Scientist: The target is a DUF2703 domain-containing protein from a Chloroflexota bacterium: MRIQLLWYPDCPSHPQAREMLARTLKELGMDATVEEICVQDWDQAREHLFPGSPTFRIDGVDIDEDGAAAMGVALTCRTYDRPGSGFGPLPAKGQLAEAIRRAANL

The starting design is a 91-residue minibinder: SRKRRLFYEFLRKFNELSQEFSEKGGGDPEITKIAFKFIHFMYEFFDKNFDDFDKFYKKMDELFEEMKEFHPDFAELFAEAFEEFMELFQQ

A model of the two together, with the target as the first chain:
């Protein structure tokens, strides 16, 4: 499986997103190709259909498709709607893990 | 929920305004830095059921003044959008 982590320079959540992804893959015993894509301007944001920083895609599919659609193309913070936890700049741990399991057909 | 939908609609409007006023074909670092401050502060407002609206508006006014320094026309349009959002949100 291929995982993309898209981010904007100086995003305060980017180091946490990288760490969350690494930990989740380790806990699931999964190997994945991880590509980090730095989105630097509105041209690149439009090219990638970037809904804000950080964005996780698994095999080209956003882990929160409804949230991505709600944001549209954005060069700012990503907003995740985390069940039971409120809005935030990172997904809930379970959101990322479930998206990875689903892509691995587990 | 209605409040969650209103918040996303506000963020989409903010993104549209930001794109419209960008001078570098895809971003203005000063607007983006202020945007991170606004959005992170808004998360605190939603998560904590913020009861002190005077303190909230004081913080928002400080951020608006910072925005006016770099992009006064953007700040005016953003302030109008934010006022409309707050009016709907408080209903």
């Amino acid at each position: 499986m291929r995982i993309q982590l898209l981010w904007y320079p100086d995003c305060p959540s980017h180091p946490q997103a990288r760490e969350m992804l690494a930990r989740t893959l380790k806990e699931l015993g999964m190997d994945a190709t991880v590509e980090e894509i730095c989105v630097q301007d509105w041209d690149q944001a439009r090219e990638h259909l970037f809904p804000g920083s950080p964005t996780f895609r698994i095999d080209g599919v956003d882990i929160d498709e409804d949230g991505a659609a709600a944001m549209g193309v954005a060069l700012t913070c990503r907003t995740y709607d985390r069940p039971g936890s409120g809005f935030g700049p990172l997904p809930a741990k379970g959101q990322l893990a479930e998206a990875i399991r689903r892509a691995a057909n587990l | 929920s209605r409040k969650r939908r209103l918040f996303y609609e506000f963020l989409r409007k903010f993104n549209e305004l930001s794109q419209e006023f960008s001078e570098k074909g895809g971003g203005d670092p000063e607007i983006t830095k202020i945007a991170f401050k606004f959005i992170h502060f808004m998360y605190e407002f939603f998560d904590k059921n913020f009861d002190d609206f005077d303190k909230f508006y004081k913080k928002m006014d400080e951020l608006f003044e910072e925005m006016k320094e770099f992009h006064p026309d953007f700040a005016e349009l953003f302030a109008e959008a934010f006022e409309e959002f707050m009016e709907l949100f408080q209903q």

What does the site look like?

Colleague: The binder's first helix lies against target W42, A70, M71 and F87, and its second against target Y8, P12, T76 through T79, and F87 through P89. All the structures and binding outcomes we discuss are computed, not measured.

Scientist: Binder Y8, in the first helix, touches target A70, M71, T79 and F87 and hydrogen-bonds to the T79 backbone. Does Y8->F enhance binding?

Colleague: Yes, predicted binding improves, making this the running best. The ring keeps its packing without the hydrogen bond, so the hydroxyl seems dispensable. Binder T32 also gains a bond to the backbone of target L75.

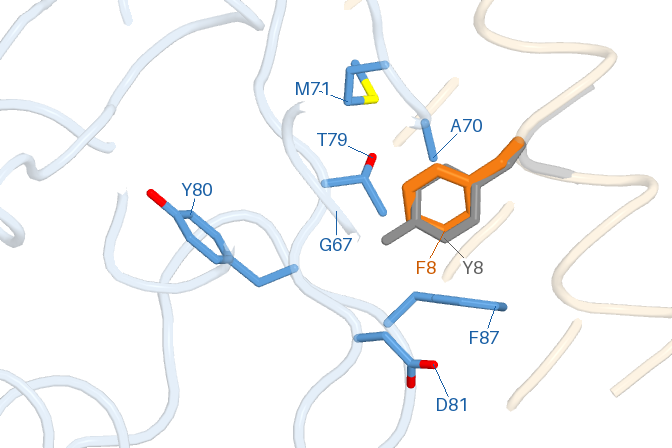
Y8->F near target A70, M71, T79 and F87, with the old side chain gray, the new one orange and target residues blue. In every panel, a dashed line is a polar contact in that particular model; the description keeps to bonds found in a majority of the models.

Scientist: Binder R12 bonds to the backbone of target A69 and A70, loop residue D28 has no lasting contact, and F36 covers target C11, P12, T76 and C77. Before I order R12->T/D28->N/F36->L, does it hurt binding?

Colleague: Yes, predicted binding suffers badly, and no reliable bound arrangement emerges. Losing the arginine's reach or the ring's breadth could be responsible.

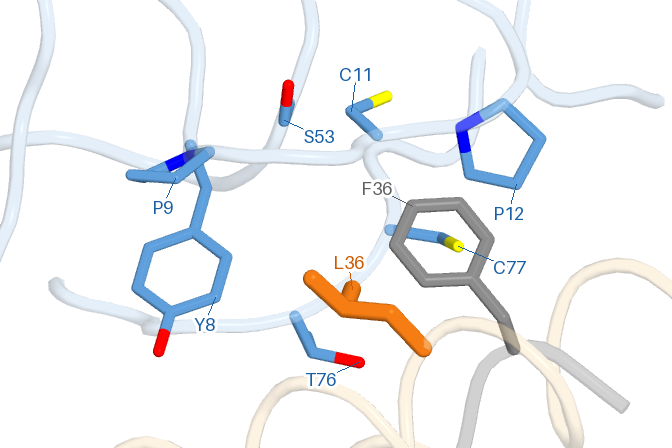
F36->L beside target C11, P12, T76 and C77.

Scientist: Binder L11 touches target M71 and T79, while binder Y43 bonds to T79 and lies along target F87 through P89. Characterise the outcome of L11->F/Y43->R.

Colleague: Severely impaired binding is predicted, with no trustworthy placement. Crowding at 11 or a partly buried charge at 43 are plausible causes.

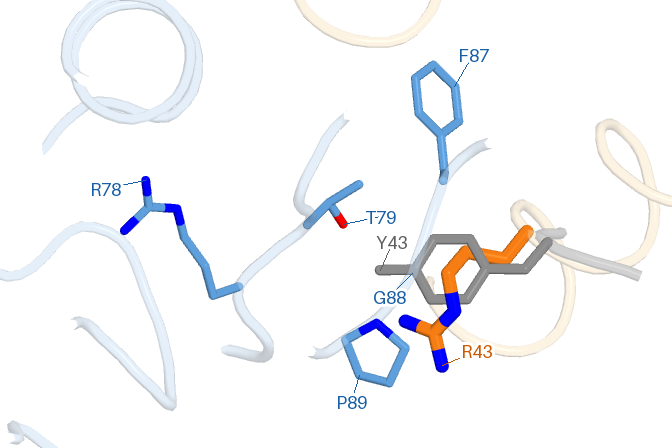
Y43->R near target T79, F87, G88 and P89.

Scientist: Binder F7 rests on target F87, and binder A35 on target T76. Does F7->L/A35->F enhance binding?

Colleague: No, predicted binding falls sharply, and the binder's position becomes uncertain. It may miss one ring or lack room for the other.

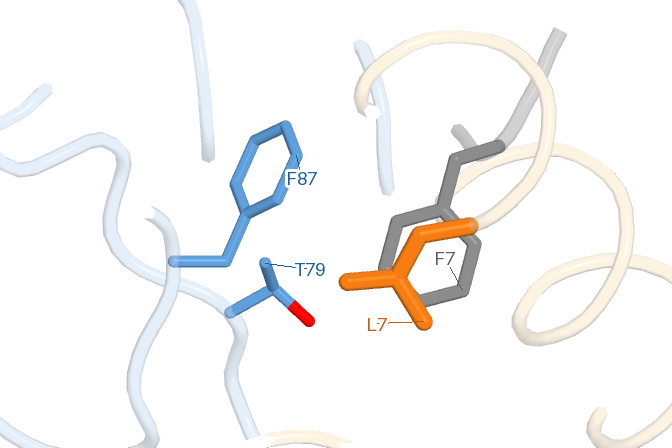
F7->L beside target T79 and F87.

Scientist: Binder S18 grazes target W42, and binder G25 grazes target D41 and D43. Would S18->E/G25->W hurt?

Colleague: Yes, modelled binding suffers. E18 meets target W42, but W25 finds no stable partner, and binder F8 and L11 lose target M71. The first helix may shift unfavorably.

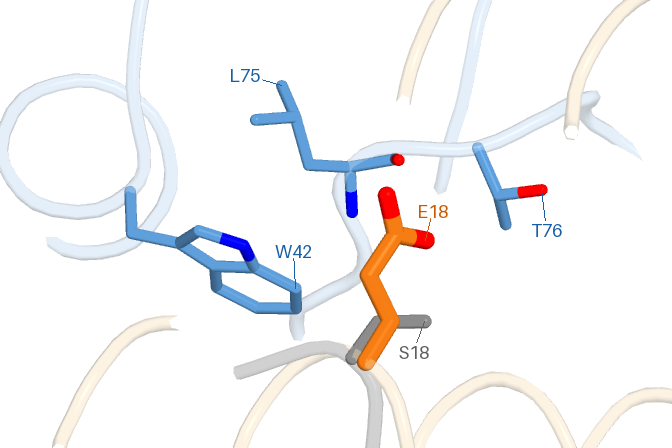
S18->E near target W42, L75 and T76.

Scientist: Binder Q19 touches target W42. In the second helix, H40 touches target P89 and D47 has no regular partner. How would you characterise Q19->E/H40->F/D47->N?

Colleague: Improved binding is predicted, and all three changes join the running best. E19 adds a salt bridge to target R46, F40 spreads onto target P12 and C77, and N47 meets target G86 and bonds to the F87 backbone. Charge pairing, nonpolar packing and hydrogen bonding could each contribute.

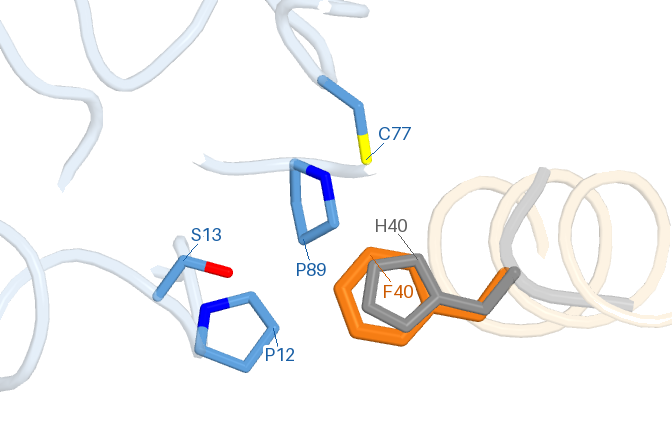
H40->F beside target P12, C77 and P89.

Scientist: Binder E23, late in the first helix, makes no persistent contact. Does E23->R enhance binding?

Colleague: Yes, in the prediction, and it becomes the running best. The contacts don't explain why, since R23 sits near the like-charged target R46.

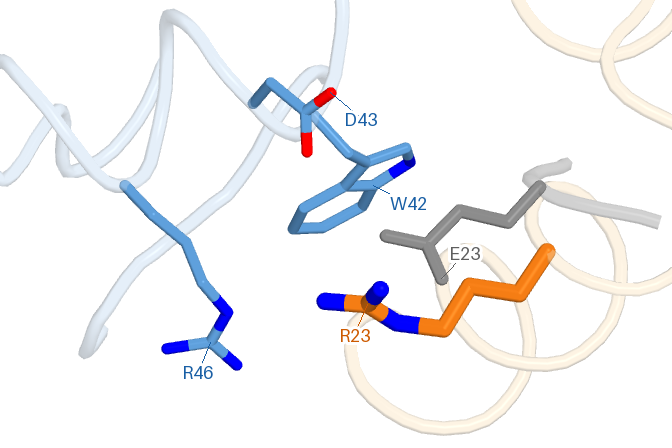
E23->R near target W42, D43 and R46.

Scientist: Binder K33 touches target D10, and binder I39 touches target C77. Before K33->E/I39->V goes on the order sheet, does it hurt?

Colleague: Yes, binding is expected to suffer. V39 keeps its contact, but E33 leaves target D10, possibly through repulsion. Binder F14 and N15 also lose target T76.

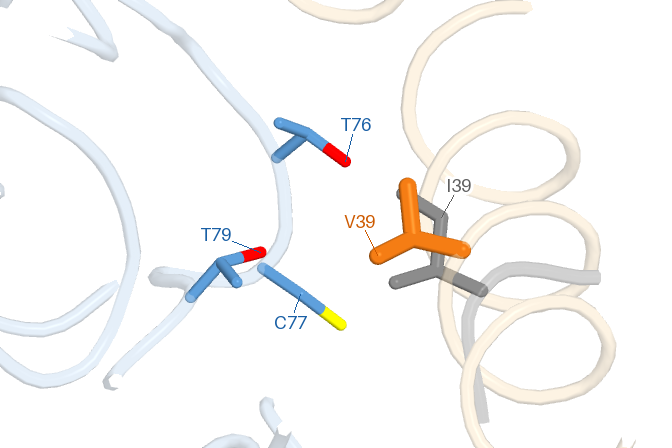
I39->V beside target T76, C77 and T79.

Scientist: So binder I39 still rests on target C77, while binder K13 has no settled contact. Characterise K13->R/I39->T.

Colleague: Improved predicted binding, and a new running best. R13 stays unengaged. T39 keeps target C77 and hydrogen-bonds to target T76, as does the binder's A35 backbone. Threonine plausibly suits this spot by combining a hydroxyl with a methyl, though its effect isn't isolated.

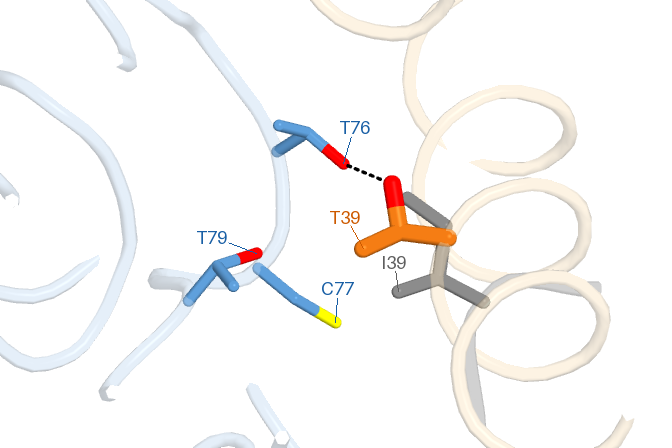
I39->T beside target T76, C77 and T79.

Scientist: With that backbone bond from binder A35 to target T76 in place, does A35->F alone enhance binding?

Colleague: No, it reduces predicted binding. F35 only brushes T76, the bond disappears, and binder T32 loses target L75. A small side chain probably lets the helix approach more closely.

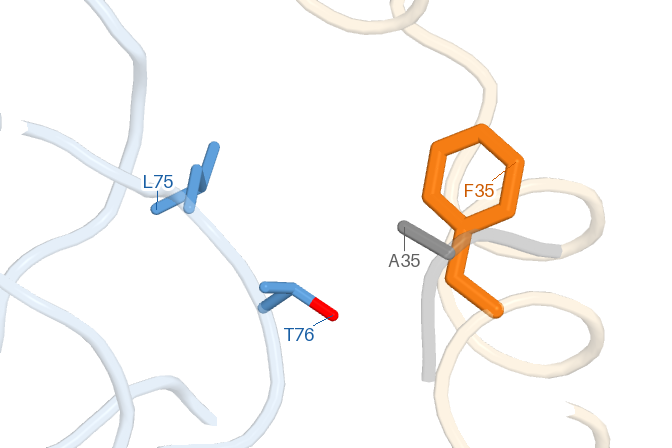
A35->F near target L75 and T76.

Scientist: Binder E19 lies against target W42 and pairs with target R46. Does E19->M hurt?

Colleague: Yes, computed binding suffers greatly. Methionine still touches W42 but cannot form the salt bridge, suggesting that the charge is what counts.

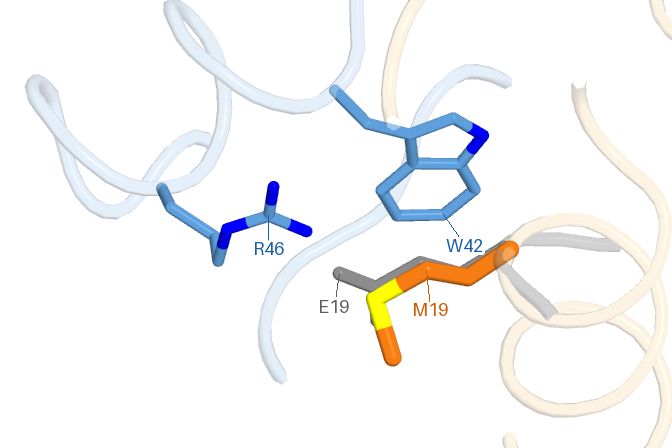
E19->M beside target W42 and R46.

Scientist: Binder A35 bonds to target T76, and binder F36 now spans target Y8, C11, P12, S53, T76 and C77. What is the outcome of A35->F/F36->T?

Colleague: Impaired binding is predicted. F35 touches target T76, and T36 bonds to target Y8 but covers only P12 and C77. Binder T39 loses its contacts too. Since A35->F is unfavorable alone, the threonine's share is unclear.

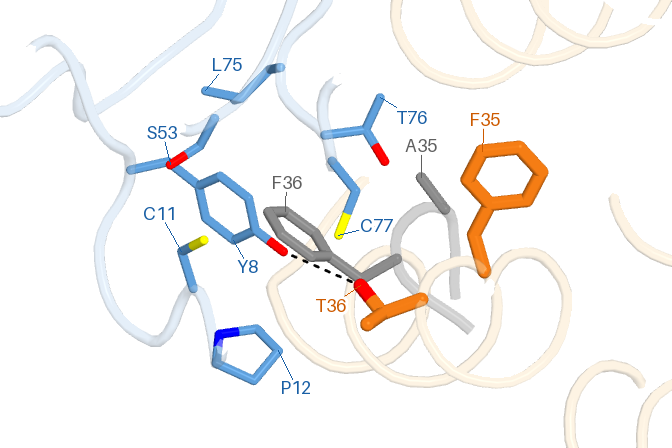
A35->F/F36->T near target Y8, P12, T76 and C77.

Scientist: Binder N47 touches target G86 and bonds to the F87 backbone. Does N47->G enhance binding?

Colleague: No, it greatly reduces modelled binding. Glycine merely skims target S85 and F87, and binder F46 loses F87. Removing the amide likely releases an anchor, and glycine may also loosen the helix.

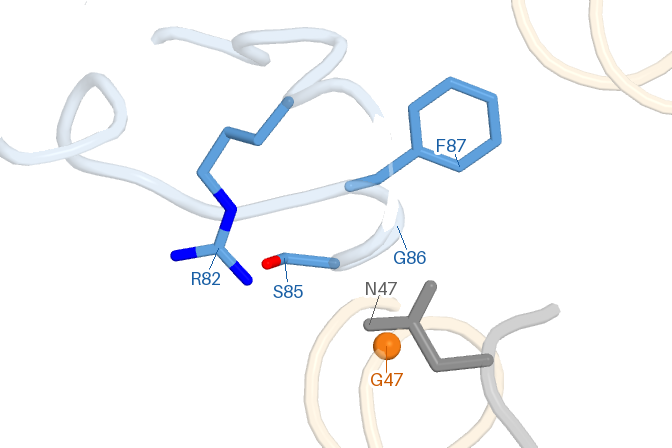
N47->G beside target S85, G86 and F87.

Scientist: Back to binder F36, in the patch around target C11, P12 and C77. Before I order F36->Q, does it hurt?

Colleague: Yes, predicted binding suffers heavily. Glutamine bonds to target Y8 but packs only against P12 and C77. The polar bond apparently cannot replace broad nonpolar coverage.

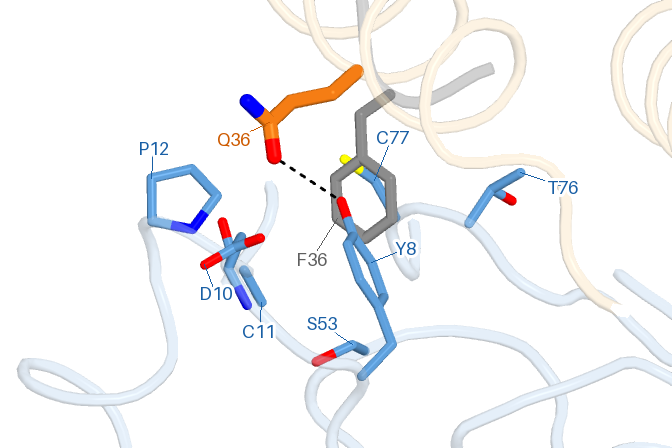
F36->Q among target Y8, C11, P12 and C77.

Scientist: Binder S18 hardly reaches target W42. Characterise S18->Y.

Colleague: Impaired binding, by prediction. Tyrosine packs against target W42 and L75, but binder A35 and T39 lose their bonds to target T76. As with glutamate, extra bulk here may unsettle contacts elsewhere.

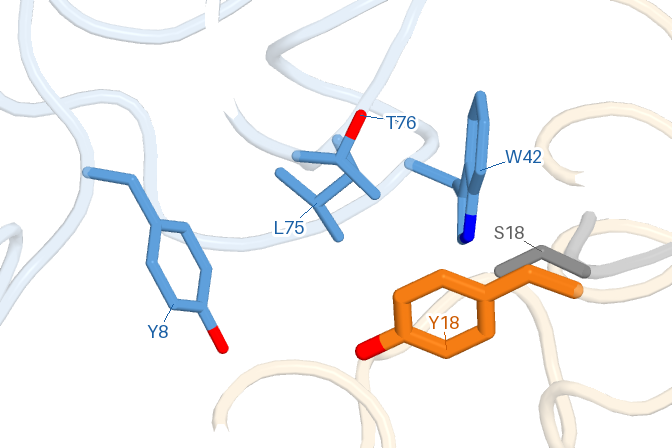
S18->Y near target W42, L75 and T76.

Scientist: Binder R4 pairs with target D81, binder F7 touches target T79 and F87, and binder E19 engages target W42 and R46. Does R4->K/F7->W/E19->W enhance binding?

Colleague: No, expected binding drops steeply. K4 keeps its salt bridge and W7 bonds to target T79, while W19 touches target W42 and R46 without pairing charges. That loss is the likeliest cause, given E19->M.

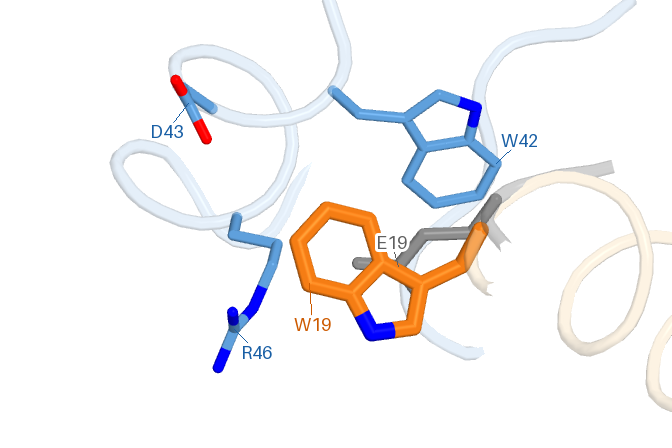
E19->W beside target W42, D43 and R46.

Scientist: Binder F7 sits on target T79 and F87, and binder F50, in a loop, has no lasting target contact. Would F7->L/F50->G hurt?

Colleague: Yes, predicted binding suffers. L7 retains only target F87, which binder F8 loses, and G50 remains unengaged. Thinner packing or a floppier loop could explain it.

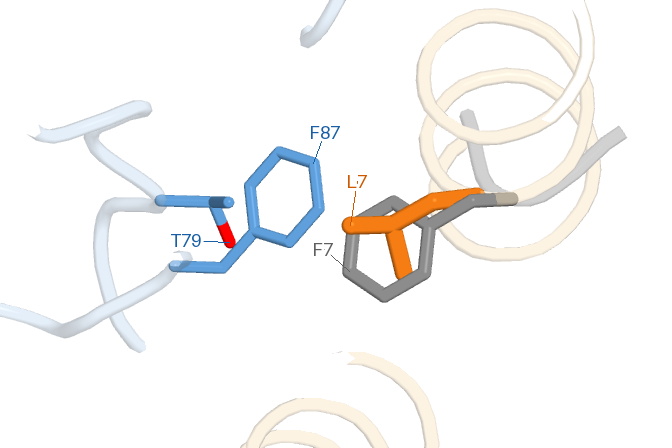
F7->L near target T79 and F87.

Scientist: Binder F36 covers the patch around target C11 and P12. Binder Y43 bonds to target R78's backbone and touches target T79 and F87 through P89. Characterise F36->M/Y43->I.

Colleague: Essentially unchanged predicted binding, so the running best stays. M36 keeps target Y8, C11, T76 and C77, and I43 keeps target T79, F87 and G88. Neither ring seems indispensable, although new contacts from binder D28 to target D41 and W42 may compensate.

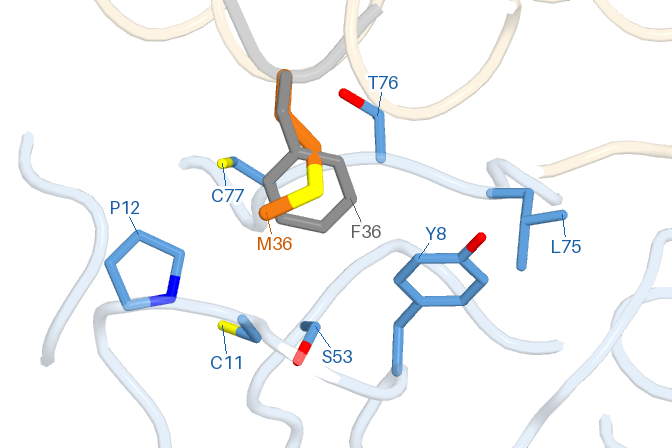
F36->M among target Y8, C11, T76 and C77.

Scientist: Binder Y43 therefore keeps those contacts, while binder E9 has no regular partner. Does E9->A/Y43->Q enhance binding?

Colleague: Yes, it enhances predicted binding, and both changes are kept. A9 stays off the interface. Q43 gives up target P89 but preserves the other packing and hydrogen-bonds to both target T79 and the R78 backbone. An amide may fit these polar groups better, though the alanine could contribute.

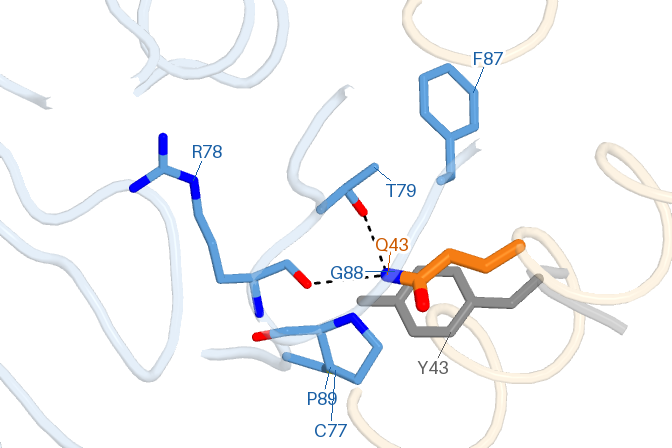
Y43->Q beside target R78, T79, F87 and G88.

Scientist: Which design is best overall?

Colleague: The one from that step, predicted to bind far better than the start, with a confidently modelled interface: SRKRRLFFAFLRRFNELSEEFSRKGGGDPEITKIAFKFTFFMQEFFNKNFDDFDKFYKKMDELFEEMKEFHPDFAELFAEAFEEFMELFQQ

It carries Y8->F/E9->A/K13->R/Q19->E/E23->R/I39->T/H40->F/Y43->Q/D47->N. In this complex, binder R23 also forms a salt bridge with target D43.

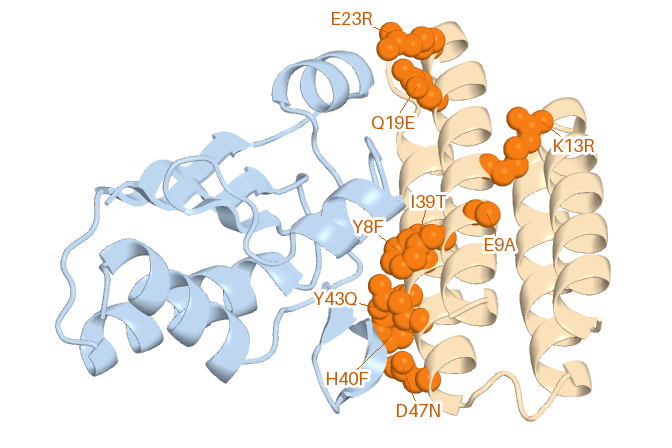
The final complex, with the target pale blue, the binder pale orange and side chains that differ from the start as orange spheres.

Scientist: What does this target want from a binder?

Colleague: The predictions most clearly favor glutamate at binder position 19 against target R46, a large nonpolar side chain at 36 over target C11 and C77, and asparagine at 47 for the target's F87 backbone. They also prefer phenylalanine at 8 and arginine at 23. Less certainly, because the changes come in combinations, they favor phenylalanine at 7, threonine at 39 for target T76, and glutamine at 43 for target R78 and T79.

They disfavor bulk at binder positions 18 and 35, a polar residue at 36, glycine at 47, and trading the charge at 19 for nonpolar packing.